The target is an SprT-like domain-containing protein: MRSQRTEASIQSMLECVFNKLKDWSVIWGYTLLPRTLNIEFIPAEDPDLGKCHFASNTVFLNASLLQSGKESLLLETLCHEAAHWMAFRRHGLGIESHGPEWEAYMRKAGFEPRAHYHDQ

The starting binder is a nanobody (VHH): QVQLQESGGGLVQPGGSLRLSCIASGRTSSIFDIGWFRQVPGKERTFVSGIFWRNGVTYYVNSVKGRFTISRDRAKNTVYLQMNSLKPEDTAVYYCAALSRVTLRYYWGQGTQVTVSS

Folding the sequences together gives this model.
Amino acid sequence: MRSQRTEASIQSMLECVFNKLKDWSVIWGYTLLPRTLNIEFIPAEDPDLGKCHFASNTVFLNASLLQSGKESLLLETLCHEAAHWMAFRRHGLGIESHGPEWEAYMRKAGFEPRAHYHDQ
Amino acid sequence: QVQLQESGGGLVQPGGSLRLSCIASGRTSSIFDIGWFRQVPGKERTFVSGIFWRNGVTYYVNSVKGRFTISRDRAKNTVYLQMNSLKPEDTAVYYCAALSRVTLRYYWGQGTQVTVSS
Repeated sequence: MRSQRTEASIQSMLECVFNKLKDWSVIWGYTLLPRTLNIEFIPAEDPDLGKCHFASNTVFLNASLLQSGKESLLLETLCHEAAHWMAFRRHGLGIESHGPEWEAYMRKAGFEPRAHYHDQ
Repeated sequence: QVQLQESGGGLVQPGGSLRLSCIASGRTSSIFDIGWFRQVPGKERTFVSGIFWRNGVTYYVNSVKGRFTISRDRAKNTVYLQMNSLKPEDTAVYYCAALSRVTLRYYWGQGTQVTVSS
């Protein structure tokens, strides 16, 4: 017998983005994170899944991630970019972008650090 | 905080078109996105299309891509859903909803019926 999974709605995915920022703000020790870090979505046709723009306090996420079945990739991409923002905020722009500082934020949030691709 | 009012529903034949409108009022500066959802009686509400308020980026469920177009008029605080090539399976109550980035809550309209029938 084949069970049918209940997939998260798009409403639920967007709510989860903001809820995760709140959760990570506690884990990363910066409770102002949800108020400080802007989240914007970029067109699905953009080749990047995510970007961190530190000067504007903005993480960009690809709108293609707003699909049924992409929930984990959305949150991993968000974490990847938010971890960049945290690492740069705490340690300065001169650190290695995928260095030990970024890796520590990723691991605290429960993600294995995968440097390539999500970083552009 | 945010109030939404839908209009534009009705009865059309298969292959026809309708344009839905959603007017936002209240704390509209807090809107992150506005989307359209639809519900058939006895089933859960499902996503159709959305538009991010700040930059105008749009997104769609696959079953409506190429047939439905979401757009906005920021001066009027209005979002539109142009529905073309309508099929009987598009029959539903259509709701617009806004996510507030301040309250982190969805605010819903009362719905407008779309019926596609021969």

The site combines a helical surface (target Ile10, Gln11, Leu14, Glu15 and Phe18), a strand (Ile39 to Ile42) and the loop residues Pro43 and Leu66. The nanobody meets it with its three binding loops, CDR1 to CDR3, and part of its framework. Numbering runs sequentially along each chain and follows no antibody scheme.

All structures and outcomes here are computed, not measured. Each mutant is made from, and compared with, the best binder so far, called the incumbent.

## Positions 32 and 106

What happens on changing phenylalanine 32 to isoleucine in CDR1 and tyrosine 106 to threonine in CDR3?

The pair is predicted to be very harmful. In the incumbent, Phe32 lies against target Phe18, Ile39 and Phe41, while Tyr106 covers target Gln11 and Glu15 and hydrogen-bonds to the Gln11 backbone. The mutant cannot be placed reliably on the target, and the blame cannot be divided between its mutations.

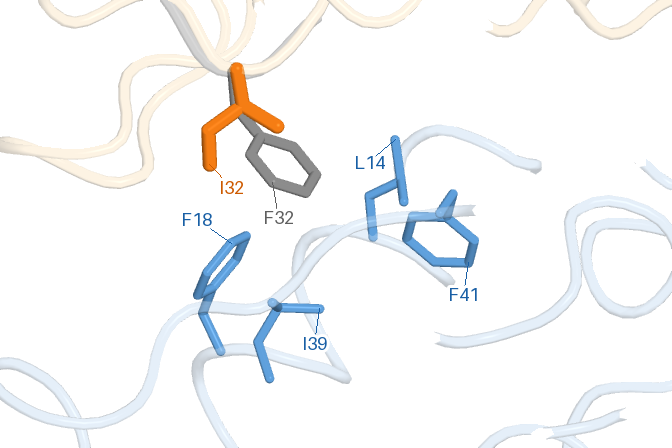
Phenylalanine 32 to isoleucine is overlaid on the incumbent's pose, with the old side chain gray, the new one orange and target Leu14, Phe18, Ile39 and Phe41 blue. Only one of the repeated predictions is pictured each time, with dashes for its possible hydrogen bonds; a bond that most other predictions lack is treated as absent in the text.

## Positions 55 and 99

How does asparagine 55 to aspartate in CDR2 fare alongside leucine 99 to phenylalanine in CDR3?

Together they are predicted to be severely harmful. Binder Asn55 hydrogen-bonds to the backbone of target Phe41, and binder Leu99 rests on target Leu14 and Phe18. The new charge or the added bulk could be responsible, but the mutant gives no dependable structure to inspect.

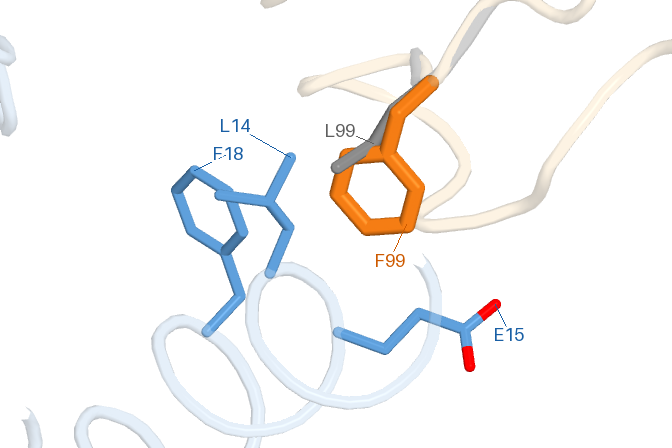
Leucine 99 to phenylalanine is overlaid on the incumbent's pose beside target Leu14, Glu15 and Phe18.

## Position 104

What does leucine 104 to glutamine do in CDR3?

On the starting design, it is predicted to be very harmful. Leu104 touches target Phe18, and with glutamine no convincing complex emerges. Losing a nonpolar contact may matter in this background, though that does not establish a general need for leucine.

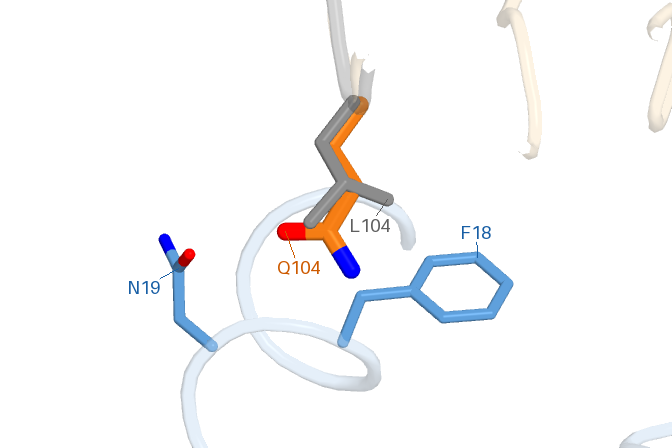
Leucine 104 to glutamine is overlaid on the incumbent's pose near target Phe18 and Asn19.

## Position 55

What comes of asparagine 55 to glutamine in CDR2?

The longer amide is predicted to be harmful. It leans on target Glu40 instead of hydrogen-bonding to the Phe41 backbone, suggesting that asparagine has the reach this strand needs. Binder Arg54 gains packing against target Glu40, and binder Arg101 gains a salt bridge to it. However, binder Tyr59 loses target Leu66, and binder Leu99 loses target Phe18.

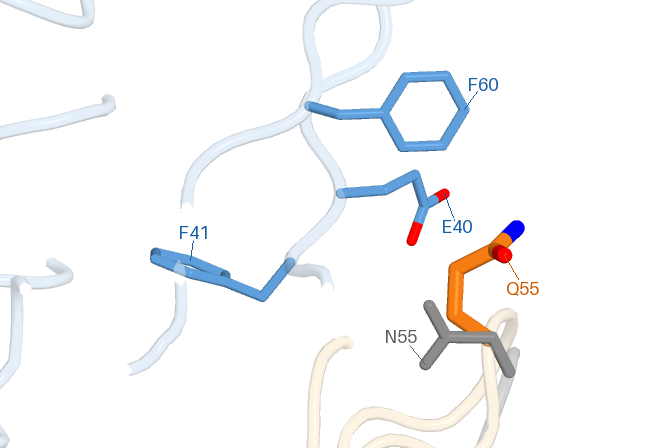
Asparagine 55 to glutamine appears with target Glu40, Phe41 and Phe60.

## Position 32

How does the binder respond to phenylalanine 32 to leucine in CDR1?

This mutation is predicted to be highly harmful. The ring that meets target Phe18, Ile39 and Phe41 is gone, and the binder's placement becomes uncertain. Leucine is also nonpolar, so hydrophobicity alone seems insufficient beside these target rings.

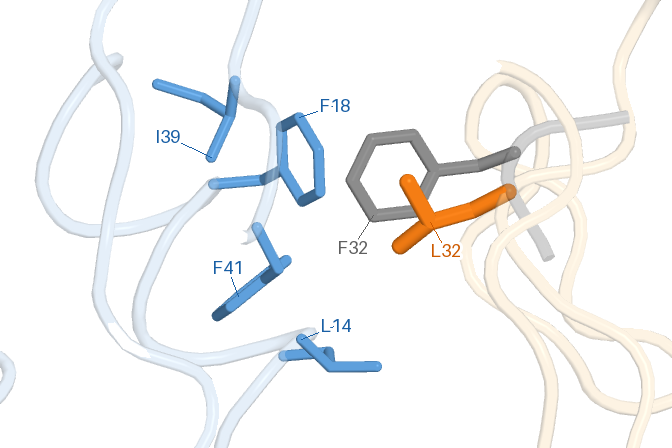
Phenylalanine 32 to leucine is shown among target Leu14, Phe18, Ile39 and Phe41.

## Position 59

What is the effect of tyrosine 59 to tryptophan in CDR2?

It is predicted to be harmful. Trp59 keeps tyrosine's contacts with target Ile10 and Leu66 and adds Leu14, so the contacts do not explain the decline.

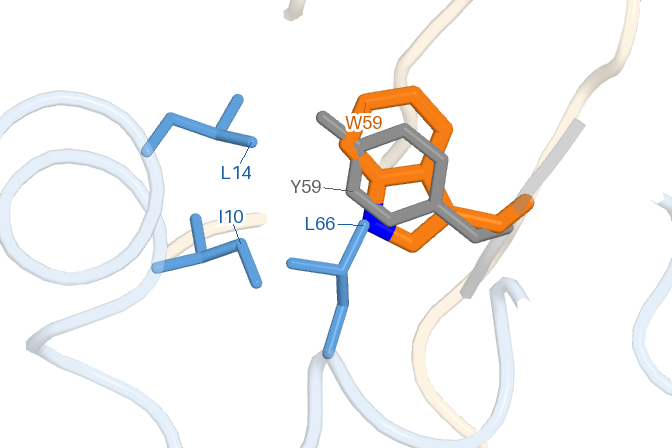
Target Ile10, Leu14 and Leu66 accompany tyrosine 59 to tryptophan.

## Position 54

What follows from arginine 54 to aspartate in CDR2?

Reversing the charge is predicted to be very harmful. Arg54 forms a salt bridge with target Glu40, whereas the mutant has no trustworthy docked arrangement. A short, negative side chain probably replaces that attraction with repulsion.

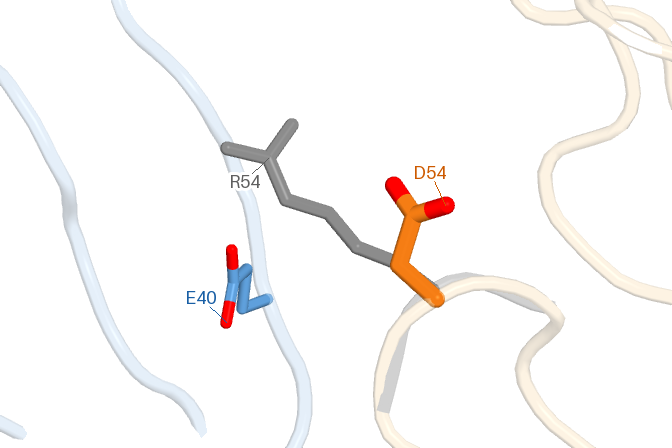
Arginine 54 to aspartate is overlaid on the incumbent's pose with target Glu40.

## Position 106

How does tyrosine 106 to asparagine in CDR3 turn out?

Asparagine is predicted to be severely harmful. Tyr106 spans target Gln11 and Glu15 and bonds to the Gln11 backbone, and without it the complex cannot be modelled with confidence. A small amide can form hydrogen bonds, but probably cannot cover the helix as a ring does.

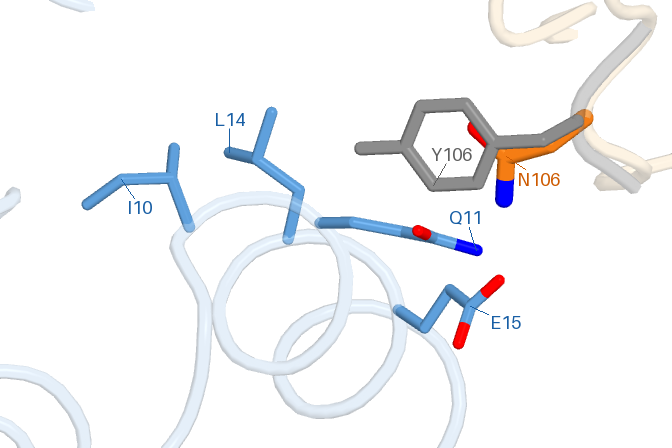
Tyrosine 106 to asparagine is overlaid on the incumbent's pose near target Ile10, Gln11, Leu14 and Glu15.

## Position 59

What about tyrosine 59 to alanine in CDR2?

The mutation is predicted to be very harmful, leaving no reliable placement. A methyl group is presumably too small to fill the space that tyrosine occupies against target Ile10 and Leu66.

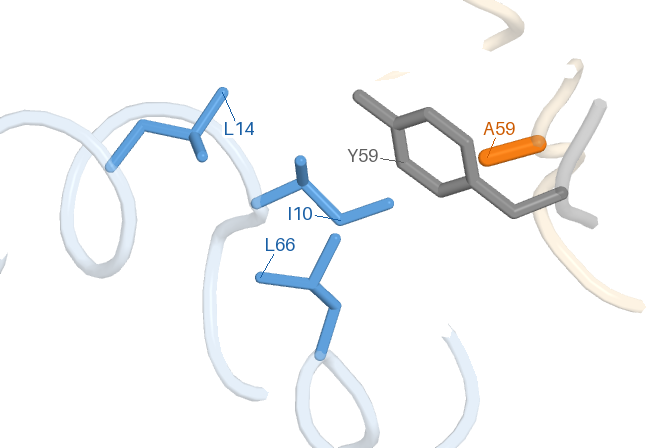
Tyrosine 59 to alanine appears beside target Ile10, Leu14 and Leu66.

## Position 33

What does aspartate 33 to threonine do in CDR1?

It is predicted to be very helpful, and this mutant replaces the starting design as the incumbent. Both side chains only graze target Leu14, and binder Leu99 loses its contact with target Phe18, so the contacts offer little explanation. One possibility is that removing a charge beside a nonpolar patch makes the interface less costly to bury.

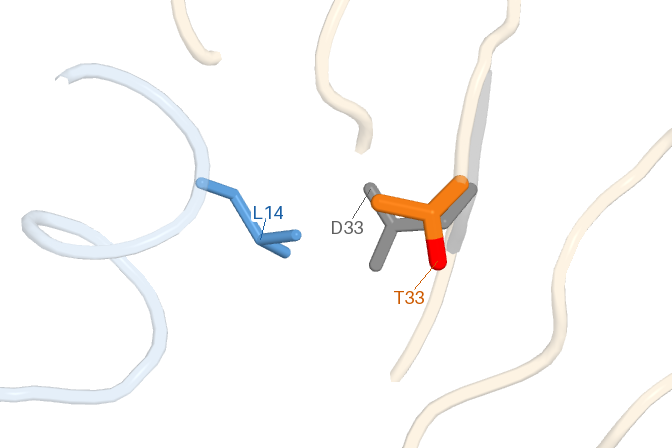
Aspartate 33 to threonine is shown with target Leu14.

## Position 32

With Thr33 carried forward, how does phenylalanine 32 to asparagine fare next door?

This change is predicted to be highly harmful. The mutant lacks a credible fit to the target, probably because a small polar group cannot replace a ring against target Phe18, Ile39 and Phe41.

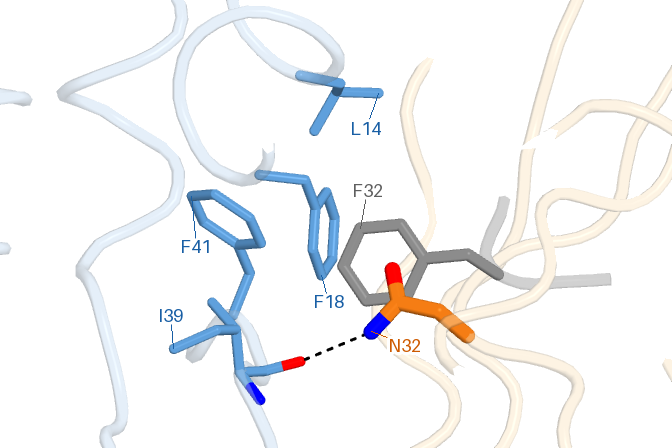
Target Leu14, Phe18, Ile39 and Phe41 are drawn with phenylalanine 32 to asparagine.

## Position 59

What results from tyrosine 59 to glutamate in CDR2?

Glutamate is predicted to be very harmful. Tyrosine's partners, target Ile10 and Leu66, are nonpolar and would likely make poor neighbours for a carboxylate. The mutant's own structure is too uncertain to confirm this.

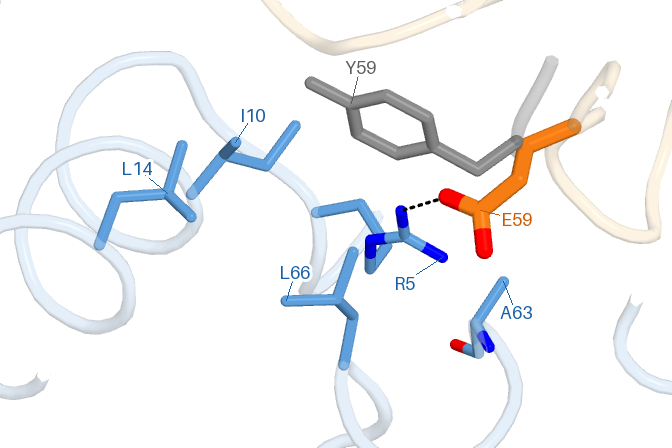
Tyrosine 59 to glutamate appears with target Arg5, Ile10, Leu14, Ala63 and Leu66.

## Position 104

How does the design respond to leucine 104 to serine in CDR3?

Serine is predicted to be helpful and joins Thr33 in the incumbent. Where leucine presses on target Phe18, serine only brushes Glu15, Phe18 and Asn19. Meanwhile binder Leu99 and Arg101 come against target Phe18, and binder Tyr59 reaches target Leu14. The smaller residue may let other side chains settle onto the helix.

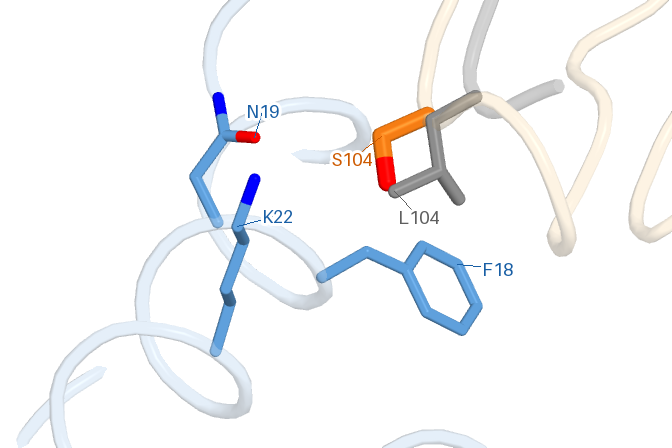
Leucine 104 to serine is shown near target Phe18, Asn19 and Lys22.

## Positions 101 and 104

What happens when arginine 101 to tryptophan accompanies serine 104 to asparagine in CDR3?

The combination is predicted to be harmful. Trp101 contacts target Phe18 as arginine does. Asn104 engages more than serine, touching target Phe18 and hydrogen-bonding to Asn19 and the Glu15 backbone. Yet binder Leu99 loses target Phe18, and framework Trp108 loses target Gln11. These losses may outweigh the new bonds, although neither mutation is tested alone.

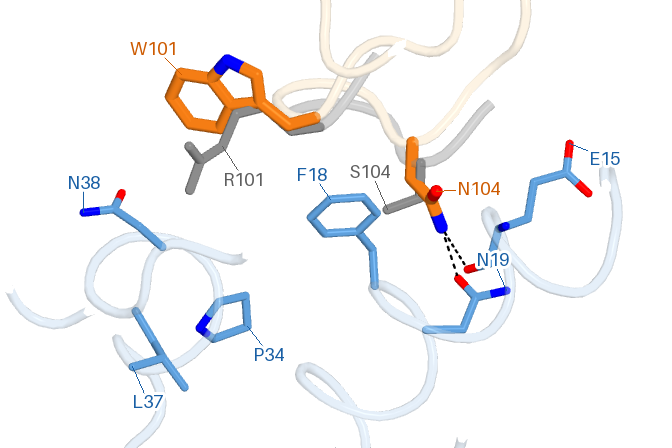
Serine 104 to asparagine and arginine 101 to tryptophan appear with target residues including Glu15, Phe18 and Asn19.

## Positions 104 and 106

What comes of pairing serine 104 to glutamine with tyrosine 106 to phenylalanine in CDR3?

This pair is predicted to be helpful, and both mutations enter the incumbent. Gln104 reaches further than serine, lying against target Phe18 and hydrogen-bonding to Lys22. Phe106 keeps tyrosine's packing with target Gln11 and Glu15 and adds Leu14. By this stage Tyr106 no longer makes its backbone hydrogen bond, so its hydroxyl may be dispensable.

Neither mutation can take sole credit. Gln104 is predicted to be very harmful in the starting design, so its effect appears to depend on the surrounding sequence.

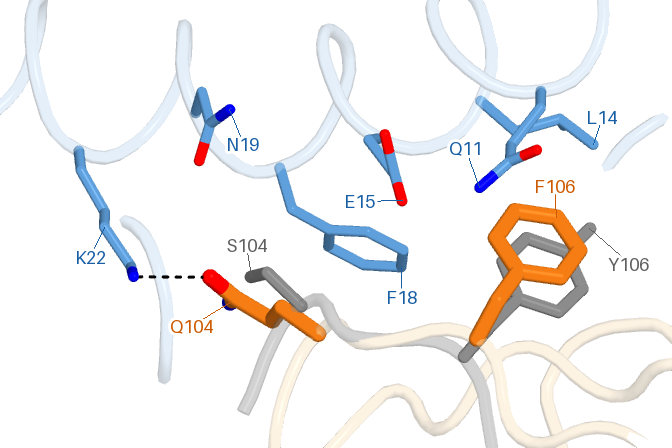
Tyrosine 106 to phenylalanine and serine 104 to glutamine are shown with target Gln11, Leu14, Glu15, Phe18, Asn19 and Lys22.

## Positions 57 and 106

How does valine 57 to isoleucine in CDR2 fare with phenylalanine 106 to asparagine in CDR3?

Jointly they are predicted to be very harmful. Ile57 retains valine's contacts with target Ile42 and Pro43. Asn106 trades packing against target Gln11, Leu14 and Glu15 for hydrogen bonds to Gln11 and Glu15, and binder Trp108 loses target Gln11.

Gains elsewhere do not compensate: binder Val61 meets target Glu7, and binder Arg101 bonds to the target's Ile39 backbone and forms a salt bridge with Glu40. Given the earlier Asn106 mutant, the missing ring is the likelier cause, though Ile57 may contribute.

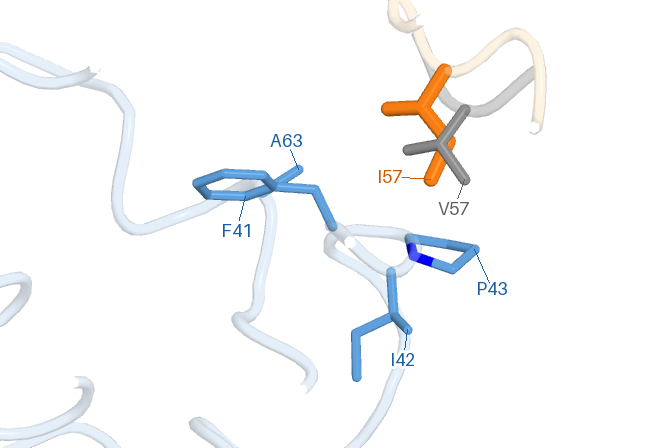
Valine 57 to isoleucine appears beside target Phe41, Ile42, Pro43 and Ala63.

## Position 32

What is the effect of phenylalanine 32 to tyrosine in CDR1?

It is predicted to be harmless but no real advance, so the incumbent stays. Tyr32 keeps target Phe18 and Ile39, gives up Phe41 and hydrogen-bonds to the Ile39 backbone. Set against leucine and asparagine, this suggests that the aromatic ring is what matters.

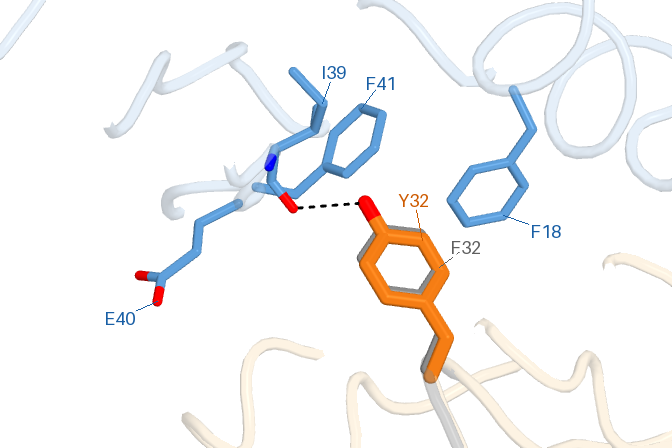
Phenylalanine 32 to tyrosine is drawn with target Phe18, Ile39, Glu40 and Phe41.

## Position 106

What does phenylalanine 106 to tryptophan do in CDR3?

The larger ring is predicted to be harmless, roughly matching the incumbent without replacing it. Trp106 covers the same target residues, Gln11, Leu14 and Glu15, and adds a hydrogen bond to Glu15. Covering the helix seems to matter more than that extra bond.

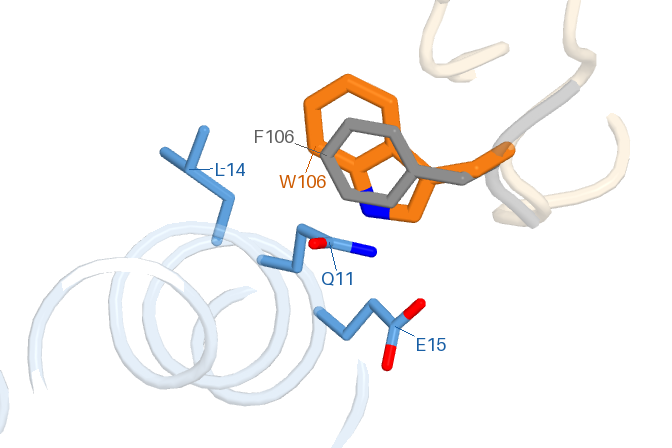
Target Gln11, Leu14 and Glu15 accompany phenylalanine 106 to tryptophan.

## Position 52

How does phenylalanine 52 to methionine in CDR2 turn out?

Methionine is predicted to be harmless, and with no clear gain the incumbent keeps Phe52. The ring contacts target Leu14, Phe41 and Leu66, while methionine retains only Phe41. Binder Thr33 now settles against target Leu14, which may offset the loss.

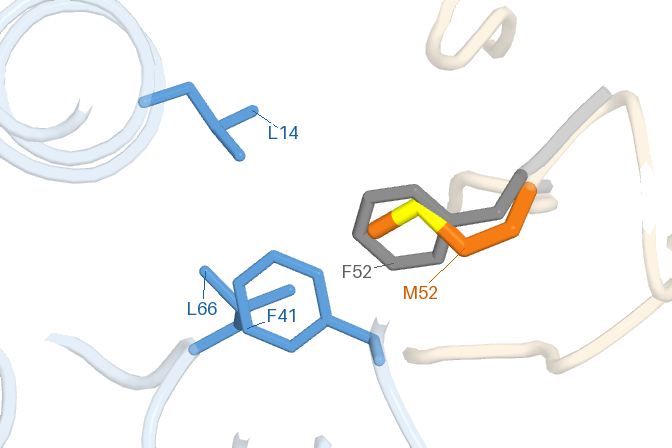
Phenylalanine 52 to methionine is shown with target Leu14, Phe41 and Leu66.

## The resulting design

The best design carries aspartate 33 to threonine, leucine 104 to glutamine and tyrosine 106 to phenylalanine. It is predicted to be far better than the start, and its interface is modelled with confidence.

Its sequence is: QVQLQESGGGLVQPGGSLRLSCIASGRTSSIFTIGWFRQVPGKERTFVSGIFWRNGVTYYVNSVKGRFTISRDRAKNTVYLQMNSLKPEDTAVYYCAALSRVTQRFYWGQGTQVTVSS

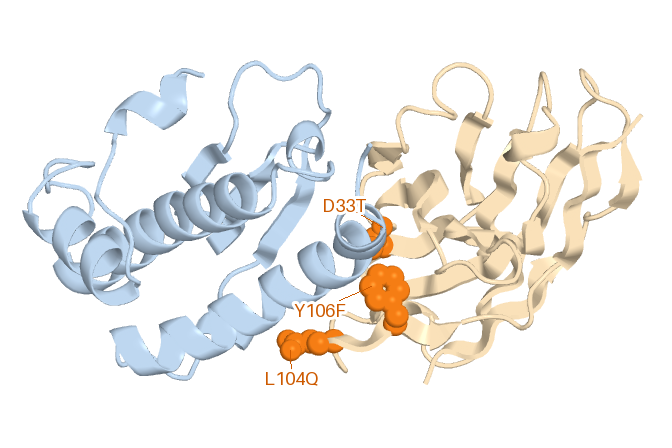
The whole complex shows the target in pale blue and the binder in pale orange, with side chains that differ from the start as orange spheres.

## What this target wants

The predictions favor aromatic side chains over the target's nonpolar surface. Binder position 32 takes phenylalanine or tyrosine against target Phe18 and Ile39. Position 106 does best with phenylalanine or tryptophan across target Gln11, Leu14 and Glu15. At position 59, beside target Leu14 and Leu66, tyrosine outperforms every replacement tried, including tryptophan.

Along the strand, they favor binder Arg54 opposite target Glu40 and binder Asn55 at the target's Phe41 backbone. Binder Phe52, Val57 and Leu99 add nonpolar packing, with methionine tolerated at 52. Framework Phe37, Phe47 and Trp108 cover target Ile10 and Gln11, though their importance is untested. Threonine is preferred to aspartate at binder position 33. Position 104 depends on context, with glutamine reaching target Phe18 and Lys22 in the best design.

The predictions argue against removing the rings at binder positions 32, 59 and 106, placing acidic residues at 33, 54 or 59, and lengthening the amide at 55. They also give no support to adding hydrogen bonds at the expense of packing against the target helix.